DUF6504 domain-containing protein, from Actinomycetota, poses a mixed chemical problem. Its site spreads acidic side chains, arginines, tryptophans and exposed backbone across strands and loops, so a binder must match charges while covering nonpolar surface.

Target sequence: MSKRYEEPIDVEATDGSVDAFWWRGKRYQVRQVLCRWREAGGWWSSTEDADRPWLSGDAREIIRIDAIPITSGRAPGTYEISRDLRNGAWTLFRVLD

Starting antibody Fv: VH: QVQLQQSDAELVKPGASVKISCKASGYTSTNLFIHWAKQKPEQGLEWIGYIYFEYGYTKYNEKFKGKATLTADKSSSTAYMQLNSLTSEDSAVYFCKRPNFRHWGQGTTLTVSS VL: DIQMTQSPASLSVSVGETVTITCRASENIGTWLAWYQQKQGKSPQLLVYAVKYLKDGVPSRFSGSGSGTQYSLKINSLQSEDFGSYYCQHVKGVGPTFGGGTRLEIK

This is the structural model for those sequences.
Amino acid sequence: MSKRYEEPIDVEATDGSVDAFWWRGKRYQVRQVLCRWREAGGWWSSTEDADRPWLSGDAREIIRIDAIPITSGRAPGTYEISRDLRNGAWTLFRVLD
Amino acid sequence: QVQLQQSDAELVKPGASVKISCKASGYTSTNLFIHWAKQKPEQGLEWIGYIYFEYGYTKYNEKFKGKATLTADKSSSTAYMQLNSLTSEDSAVYFCKRPNFRHWGQGTTLTVSS
Amino acid sequence: DIQMTQSPASLSVSVGETVTITCRASENIGTWLAWYQQKQGKSPQLLVYAVKYLKDGVPSRFSGSGSGTQYSLKINSLQSEDFGSYYCQHVKGVGPTFGGGTRLEIK
């Protein structure tokens, strides 16, 4: 069972690659990007989003990753982070089992 | 680590225009958002707008529409902000930054004096 | 756009004192709030993200709190290196605006 979040995170990314993220004060090292896709916006989509036809209704990009927290004793986990396609901001979207 | 390097300080006369640059060193992707902010002496920060390199898409704070124009050069990974019809109210330090929290440029000081 | 109202505009305090800086948002911003410290002549530096999580290396004497429209940054046992300016910023939506800032000066 996955747990859904929608929390701002800090992300270290280069040329479309995601290298690390910081969530709840901890650093997670990305081991592998597993997949990525785009999702339509919800209630927070507005008429201003209609001014961006290149989004085609999508409001965010979700990236599923395998990552390990740098603190010792934690196992690798599967995370979904998202990038808001309106302003570029990153969030932790979901933690998977 | 990606660094944001801004152009040098500018001293200009009222009525002129200026173009401030922000280079994202070590970055070649068009998947880049650059935000801009203004800080007047002894005043807070004001968000100006952003540009998304891939499509050249811009969004502005209404306060800065007509004052600021944001552009980008994808080949050099450089964002530009042009400020028009300068007055003393435009004297400030201008910062570029990546989204989220950590990556700010060093700032570009603009002085508009008669 | 969401407006951020920050107070106080300035404080004069002594080393060892505890200070609290507040920000009010014009609408609910949930966890979409950050705090920055700025030394004179430098770029702002992240202190706190997502309301309450400290950036790596930020001392535990800093803490963030709040929800809805009301947020605070607290500095316990102020140190000499803590003097400077502090800003909140919301990061909800397309216009991530800042608070007006708080200048923290040595008494």

All structures and binding effects here are computed, not measured. H: and L: mark the antibody's heavy and light chains, each numbered sequentially; unprefixed residues belong to the target. Each mutant is compared with the parent sequence, the best design so far.

## Mutant 1

Would a mutant with H:Asn31 to Asp, H:Phe33 to Tyr and L:Trp32 to Tyr be preferred over the starting design?

Prediction: Yes, it binds better and becomes the parent sequence. In heavy CDR1, H:Asp31 turns a hydrogen bond with Arg83 into a salt bridge. H:Tyr33 still rests against Asn87 and Gly88 and adds a hydrogen bond to the Leu85 backbone. L:Tyr32 keeps the contacts with Pro8 and Thr91. Better polar pairing probably helps, though no substitution is isolated.

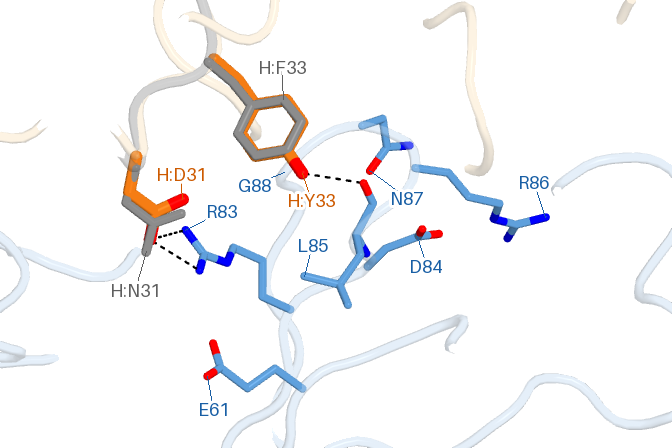
H:Phe33 to Tyr and H:Asn31 to Asp near Arg83 and Leu85, with old side chains gray, new ones orange and target residues blue. The close-ups each come from a single predicted structure, whose polar contacts are dashed; the text follows the consensus of the predictions, so the two can differ.

## Mutant 2

True or false: H:Tyr33 to Gln with H:Arg102 to Asn weakens binding.

Prediction: True, it becomes much weaker, with no reliable bound structure. The substitutions remove the ring against Asn87 and Gly88 and the CDR3 arginine that pairs with Asp10 and touches Trp22. Neutral amides probably replace neither well.

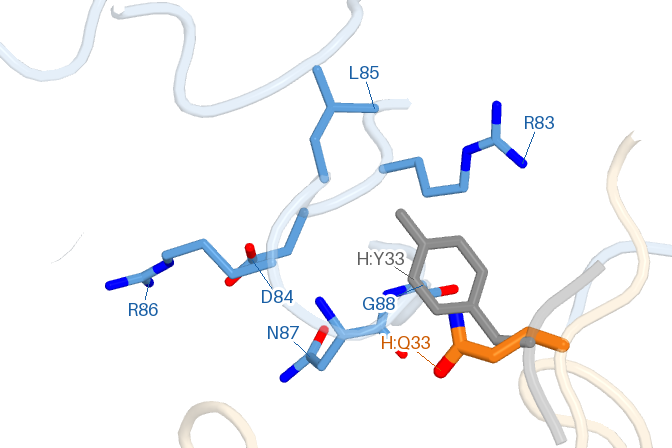
H:Tyr33 to Gln, overlaid on the parent's pose, beside Leu85, Asn87 and Gly88.

## Mutant 3

H:Tyr50 to Glu, H:Tyr52 to Met, H:Tyr55 to Met and H:Arg98 to Val: keep or toss?

Prediction: Toss; binding worsens greatly, and the mutant cannot be placed confidently. In the parent, H:Tyr50 contacts Arg52, Arg86 and Asn87, H:Tyr52 and H:Tyr55 lie against Trp54, and H:Arg98 grazes Ala13. Stripping these CDR2 rings together may cost too much packing.

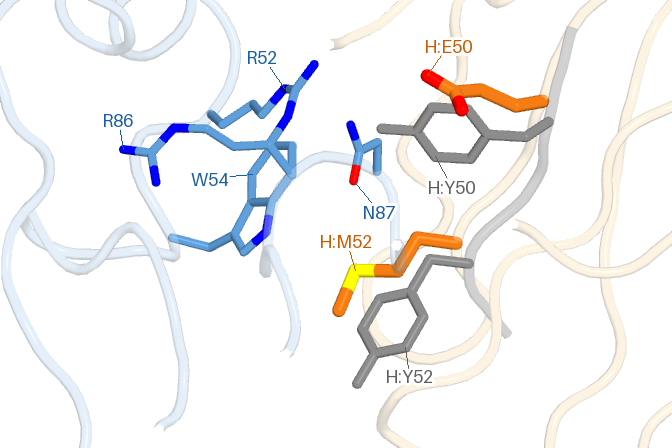
H:Tyr50 to Glu and H:Tyr52 to Met near Arg52, Trp54, Arg86 and Asn87.

## Mutant 4

Would H:Tyr27 to Ser, L:Thr31 to Ser and L:Leu54 to Tyr improve on the parent sequence?

Prediction: No; they bind about equally, and the parent stays. H:Ser27 trades packing on Thr14 for a hydrogen bond to Asp15, perhaps an even exchange. L:Ser31, like the threonine, only skims Glu6 to Pro8, and L:Tyr54 just reaches Gly25.

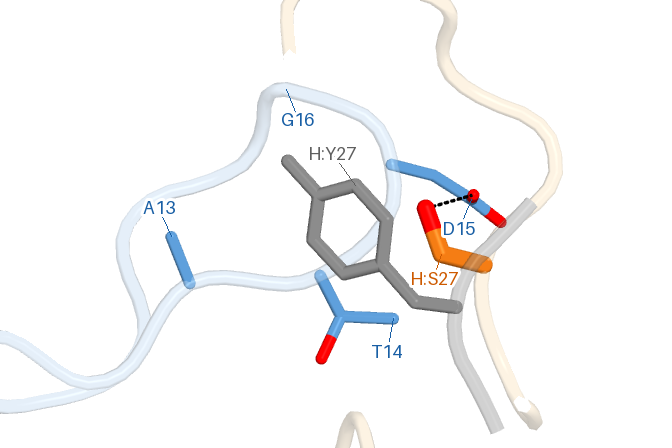
H:Tyr27 to Ser beside Thr14 and Asp15.

## Mutant 5

True or false: H:Tyr57 to Ile with L:Asp56 to Gly makes a weaker binder.

Prediction: True, it becomes weaker. Isoleucine keeps the contact with Trp54 but, lacking a hydroxyl, loses the hydrogen bonds to Asp51 and Arg52. L:Asp56 only brushes Trp22 and Gly25 in the parent, so the tyrosine seems the likelier loss.

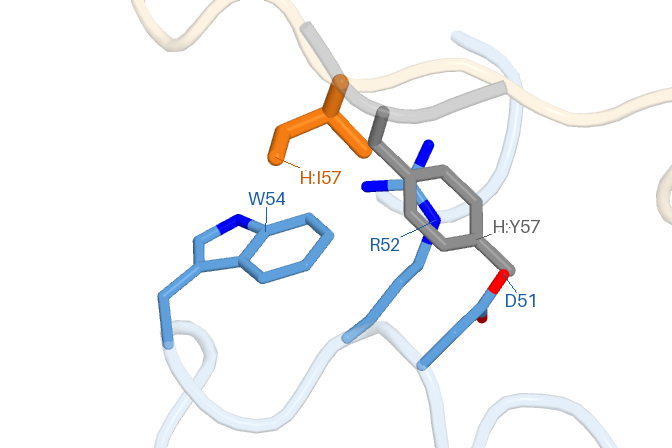
H:Tyr57 to Ile near Asp51, Arg52 and Trp54.

## Mutant 6

H:Tyr27 to Ser and H:Lys59 to Tyr: keep or toss?

Prediction: Keep; binding improves, giving a new parent sequence. H:Ser27 again hydrogen-bonds to Asp15. In CDR2, a lysine uncomfortably near the positive Arg52 becomes a ring that packs against it. Since the serine brought no net gain in mutant 4, H:Tyr59 plausibly helps, though it is never tested alone.

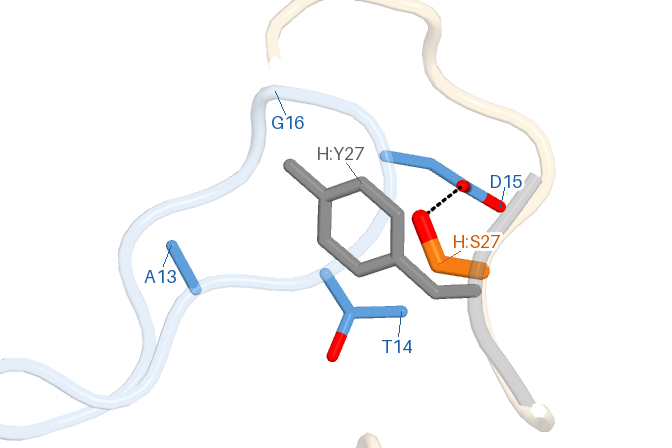
H:Tyr27 to Ser with target residues Ala13 to Gly16.

## Mutant 7

Would a mutant with L:Thr31 to Ser, L:Leu33 to Phe and L:Lys92 to Tyr be preferred?

Prediction: No, the parent binds better. L:Tyr92 gains contact with Trp43, L:Ser31 stays peripheral, and neither residue at L:33 steadily touches the target. Elsewhere, H:Phe101 loses Ile9, L:Tyr49 loses Trp22, and H:Arg98 loses its hydrogen bond to Ala13. The bulkier L:Phe33 may shift neighboring loops.

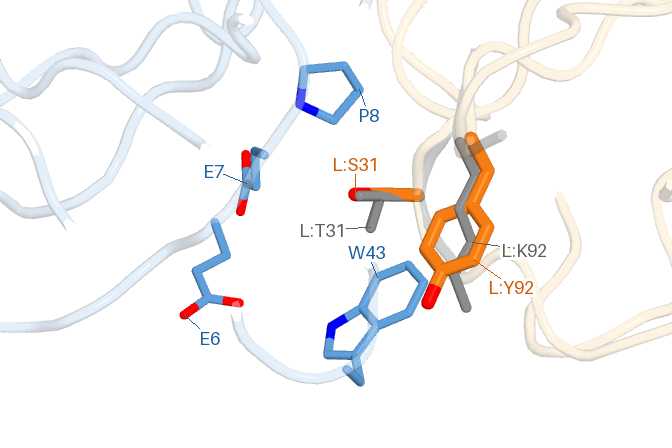
L:Thr31 to Ser and L:Lys92 to Tyr with Glu6, Glu7, Pro8 and Trp43.

## Mutant 8

True or false: combining H:Tyr33 to Leu, H:Tyr55 to His, H:Tyr57 to Arg and L:Thr31 to Ser weakens binding.

Prediction: True, and severely; no dependable binding arrangement emerges. Leucine cannot make the side-chain hydrogen bond to Leu85, histidine offers Trp54 a smaller ring, and arginine could repel Arg52. Any of these may matter more than the peripheral serine.

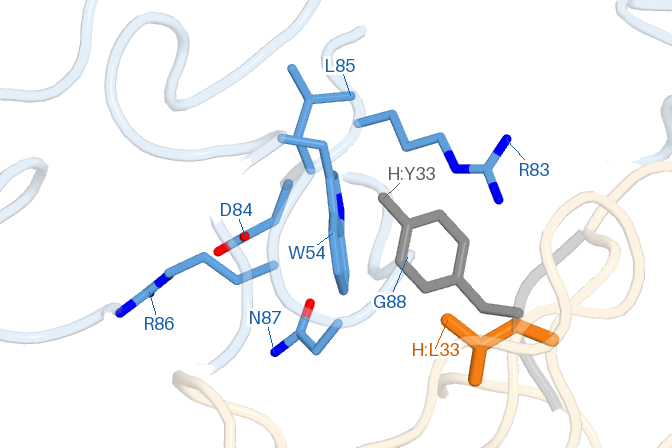
H:Tyr33 to Leu near Leu85, Asn87 and Gly88.

## Mutant 9

H:Tyr50 to Leu, L:Thr31 to Ser, L:Lys92 to Tyr and L:Gly95 to Ala: keep or toss?

Prediction: Keep; binding improves, and this becomes the parent sequence. H:Leu50 stays against Asn87 but gives up Arg86, including a backbone hydrogen bond. L:Ser31 remains marginal, while L:Tyr92 and L:Ala95 in CDR3 make no lasting contact. These contacts do not explain the gain.

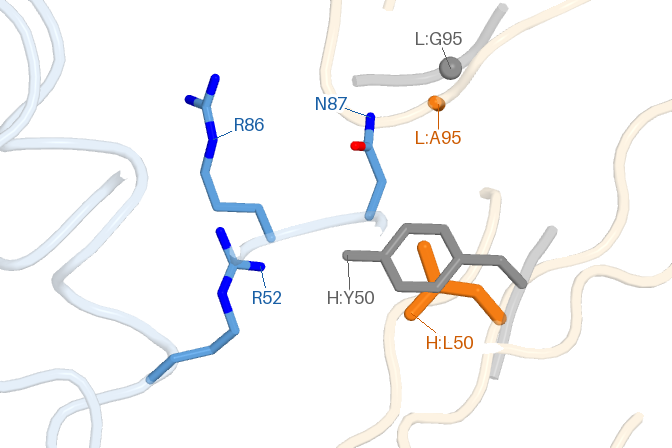
H:Tyr50 to Leu and L:Gly95 to Ala near Arg52, Arg86 and Asn87.

## Mutant 10

Would H:Tyr33 to Leu, H:Arg102 to Asn and L:Tyr49 to Phe engage the target better?

Prediction: No, the parent binds far better, and the mutant's placement is uncertain. Gone are the groups that bond to Leu85 and Asp10, along with the framework hydroxyl of L:Tyr49, which reaches the Gly25 backbone. Their combined loss is a plausible cause.

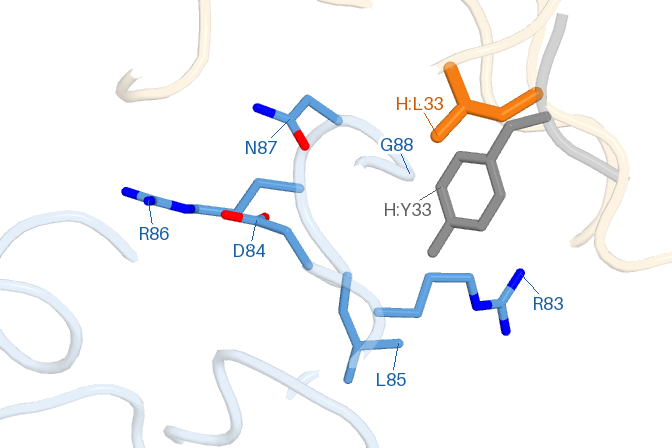
H:Tyr33 to Leu beside target residues Arg83 to Gly88.

## Mutant 11

True or false: H:Ser27 to Gly, H:Asn100 to Lys, H:Phe101 to Met and L:Tyr49 to Leu together weaken binding.

Prediction: True, it becomes far weaker, without a trustworthy complex. In the parent, H:Phe101 covers Pro8, Ile9 and Asp10, L:Tyr49 meets Trp22 and Gly25, and H:Ser27 bonds to Asp15; H:Asn100 hardly reaches Asp10. Methionine and leucine may be poor stand-ins for flat rings.

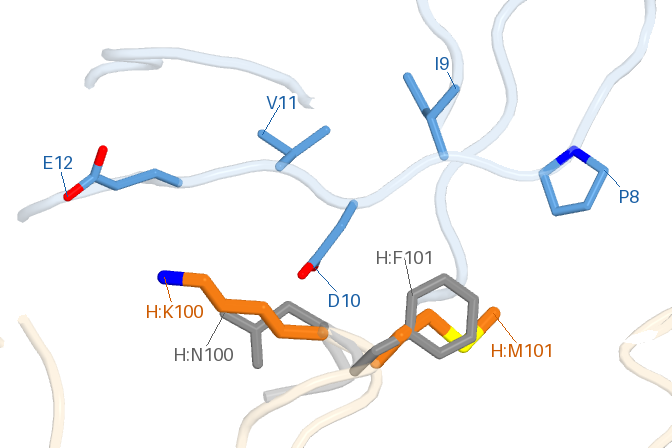
H:Asn100 to Lys and H:Phe101 to Met along Pro8 to Glu12.

## Mutant 12

H:Ser27 to Tyr, H:Tyr33 to Trp, H:Asn100 to Asp and L:Tyr32 to Trp: keep or toss?

Prediction: Toss; binding worsens. H:Trp33 preserves the tyrosine's contacts, including the Leu85 hydrogen bond. However, H:Tyr27 and L:Trp32 offer only packing where the parent hydrogen-bonds to Asp15 and the Glu6 backbone. H:Asp100 grazes Val11, and H:Arg98 ends up near the like-charged Arg83. Poorer polar matching may be responsible.

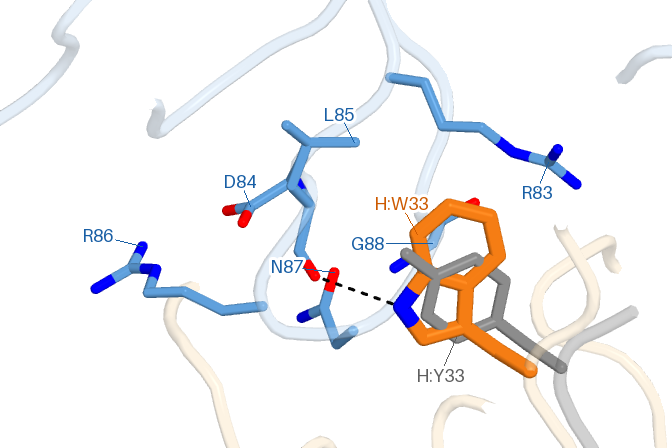
H:Tyr33 to Trp near Arg83, Leu85, Asn87 and Gly88.

## Mutant 13

Would a mutant with H:Ser27 to Asn and H:Arg102 to Phe be preferred?

Prediction: No, the parent binds better. H:Phe102 still lies against Asp10 and Trp22, and its backbone hydrogen-bonds to Asp10, but the salt bridge disappears. H:Asn27 loses the hydrogen bond to Asp15. Packing apparently does not make up for weaker pairing with these aspartates.

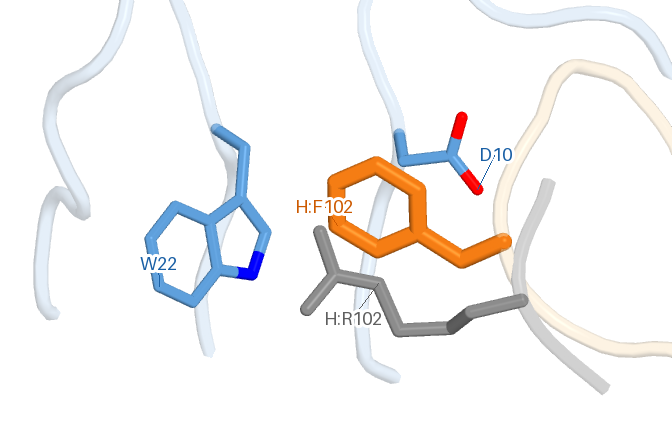
H:Arg102 to Phe beside Asp10 and Trp22.

## Mutant 14

True or false: H:Gly26 to Asn, H:Thr28 to Asn, H:Tyr33 to Asn and H:Pro99 to Gln make a weaker binder.

Prediction: True, much weaker, and its position on the target is unresolved. In the parent, H:Gly26 skims Thr14 and Asp15, H:Thr28 bonds to Asp15 through side chain and backbone, and H:Tyr33 and H:Pro99 both rest on Gly88. The amides may disturb both packing and loop shape.

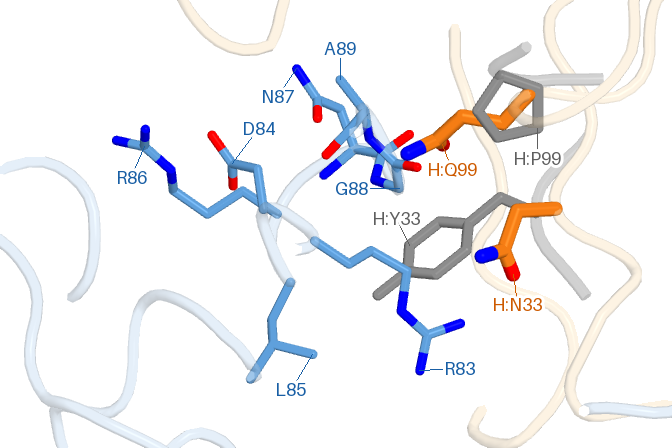
H:Tyr33 to Asn and H:Pro99 to Gln, overlaid on the parent's pose, near Leu85 and Gly88.

## Mutant 15

H:Ser27 to Pro, H:Tyr55 to Glu and H:Arg102 to His: keep or toss?

Prediction: Toss; binding worsens sharply. H:Pro27 touches Thr14 instead of bonding to Asp15. H:Glu55 leaves Trp54, and nearby H:Tyr57 loses Arg52. H:His102 gains a hydrogen bond to the Val11 backbone but gives up Trp22 and the Asp10 salt bridge. Losses across separate patches probably add up.

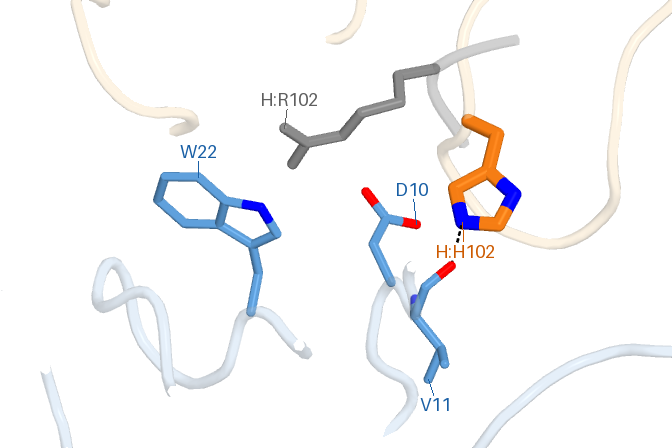
H:Arg102 to His near Asp10, Val11 and Trp22.

## What this target wants

Mutant 9 is the best design overall, carrying the substitutions of mutants 1, 6 and 9. It is predicted to bind far better than the start, with moderate confidence in its interface.

Final sequence: VH: QVQLQQSDAELVKPGASVKISCKASGSTSTDLYIHWAKQKPEQGLEWIGLIYFEYGYTYYNEKFKGKATLTADKSSSTAYMQLNSLTSEDSAVYFCKRPNFRHWGQGTTLTVSS VL: DIQMTQSPASLSVSVGETVTITCRASENIGSYLAWYQQKQGKSPQLLVYAVKYLKDGVPSRFSGSGSGTQYSLKINSLQSEDFGSYYCQHVYGVAPTFGGGTRLEIK

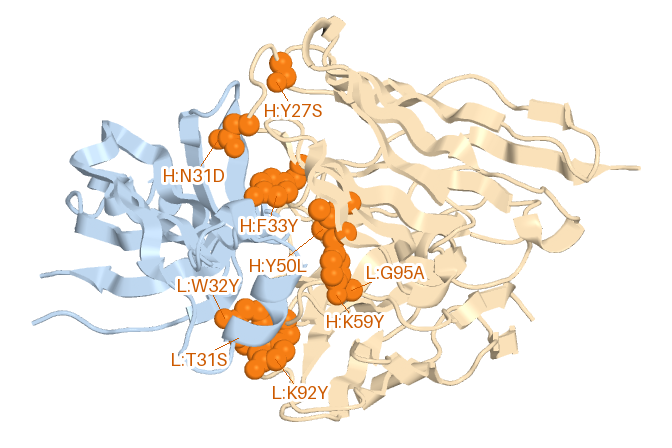
The final complex, with the target pale blue, the binder pale orange and side chains that differ from the start as orange spheres.

Because substitutions always come in groups, the advice for each position is an inference. The predictions favor complementary charges, with H:Arg102 opposite Asp10 and H:Asp31 opposite Arg83, and small hydroxyl side chains at H:27 and H:28 for Asp15.

They also favor aromatic rings: H:Phe101 over Pro8 to Asp10, H:Tyr55 on Trp54, and tyrosines that both pack and hydrogen-bond at H:33 (Leu85 to Gly88), H:57 (Arg52 and Trp54), L:32 (Glu6 and Pro8) and L:49 (Trp22 and Gly25). H:50 accepts leucine against Asn87.

The modelled results argue against positive charge near Arg52, nonaromatic residues at H:33, giving up the Asp10 salt bridge, and removing several interface rings at once.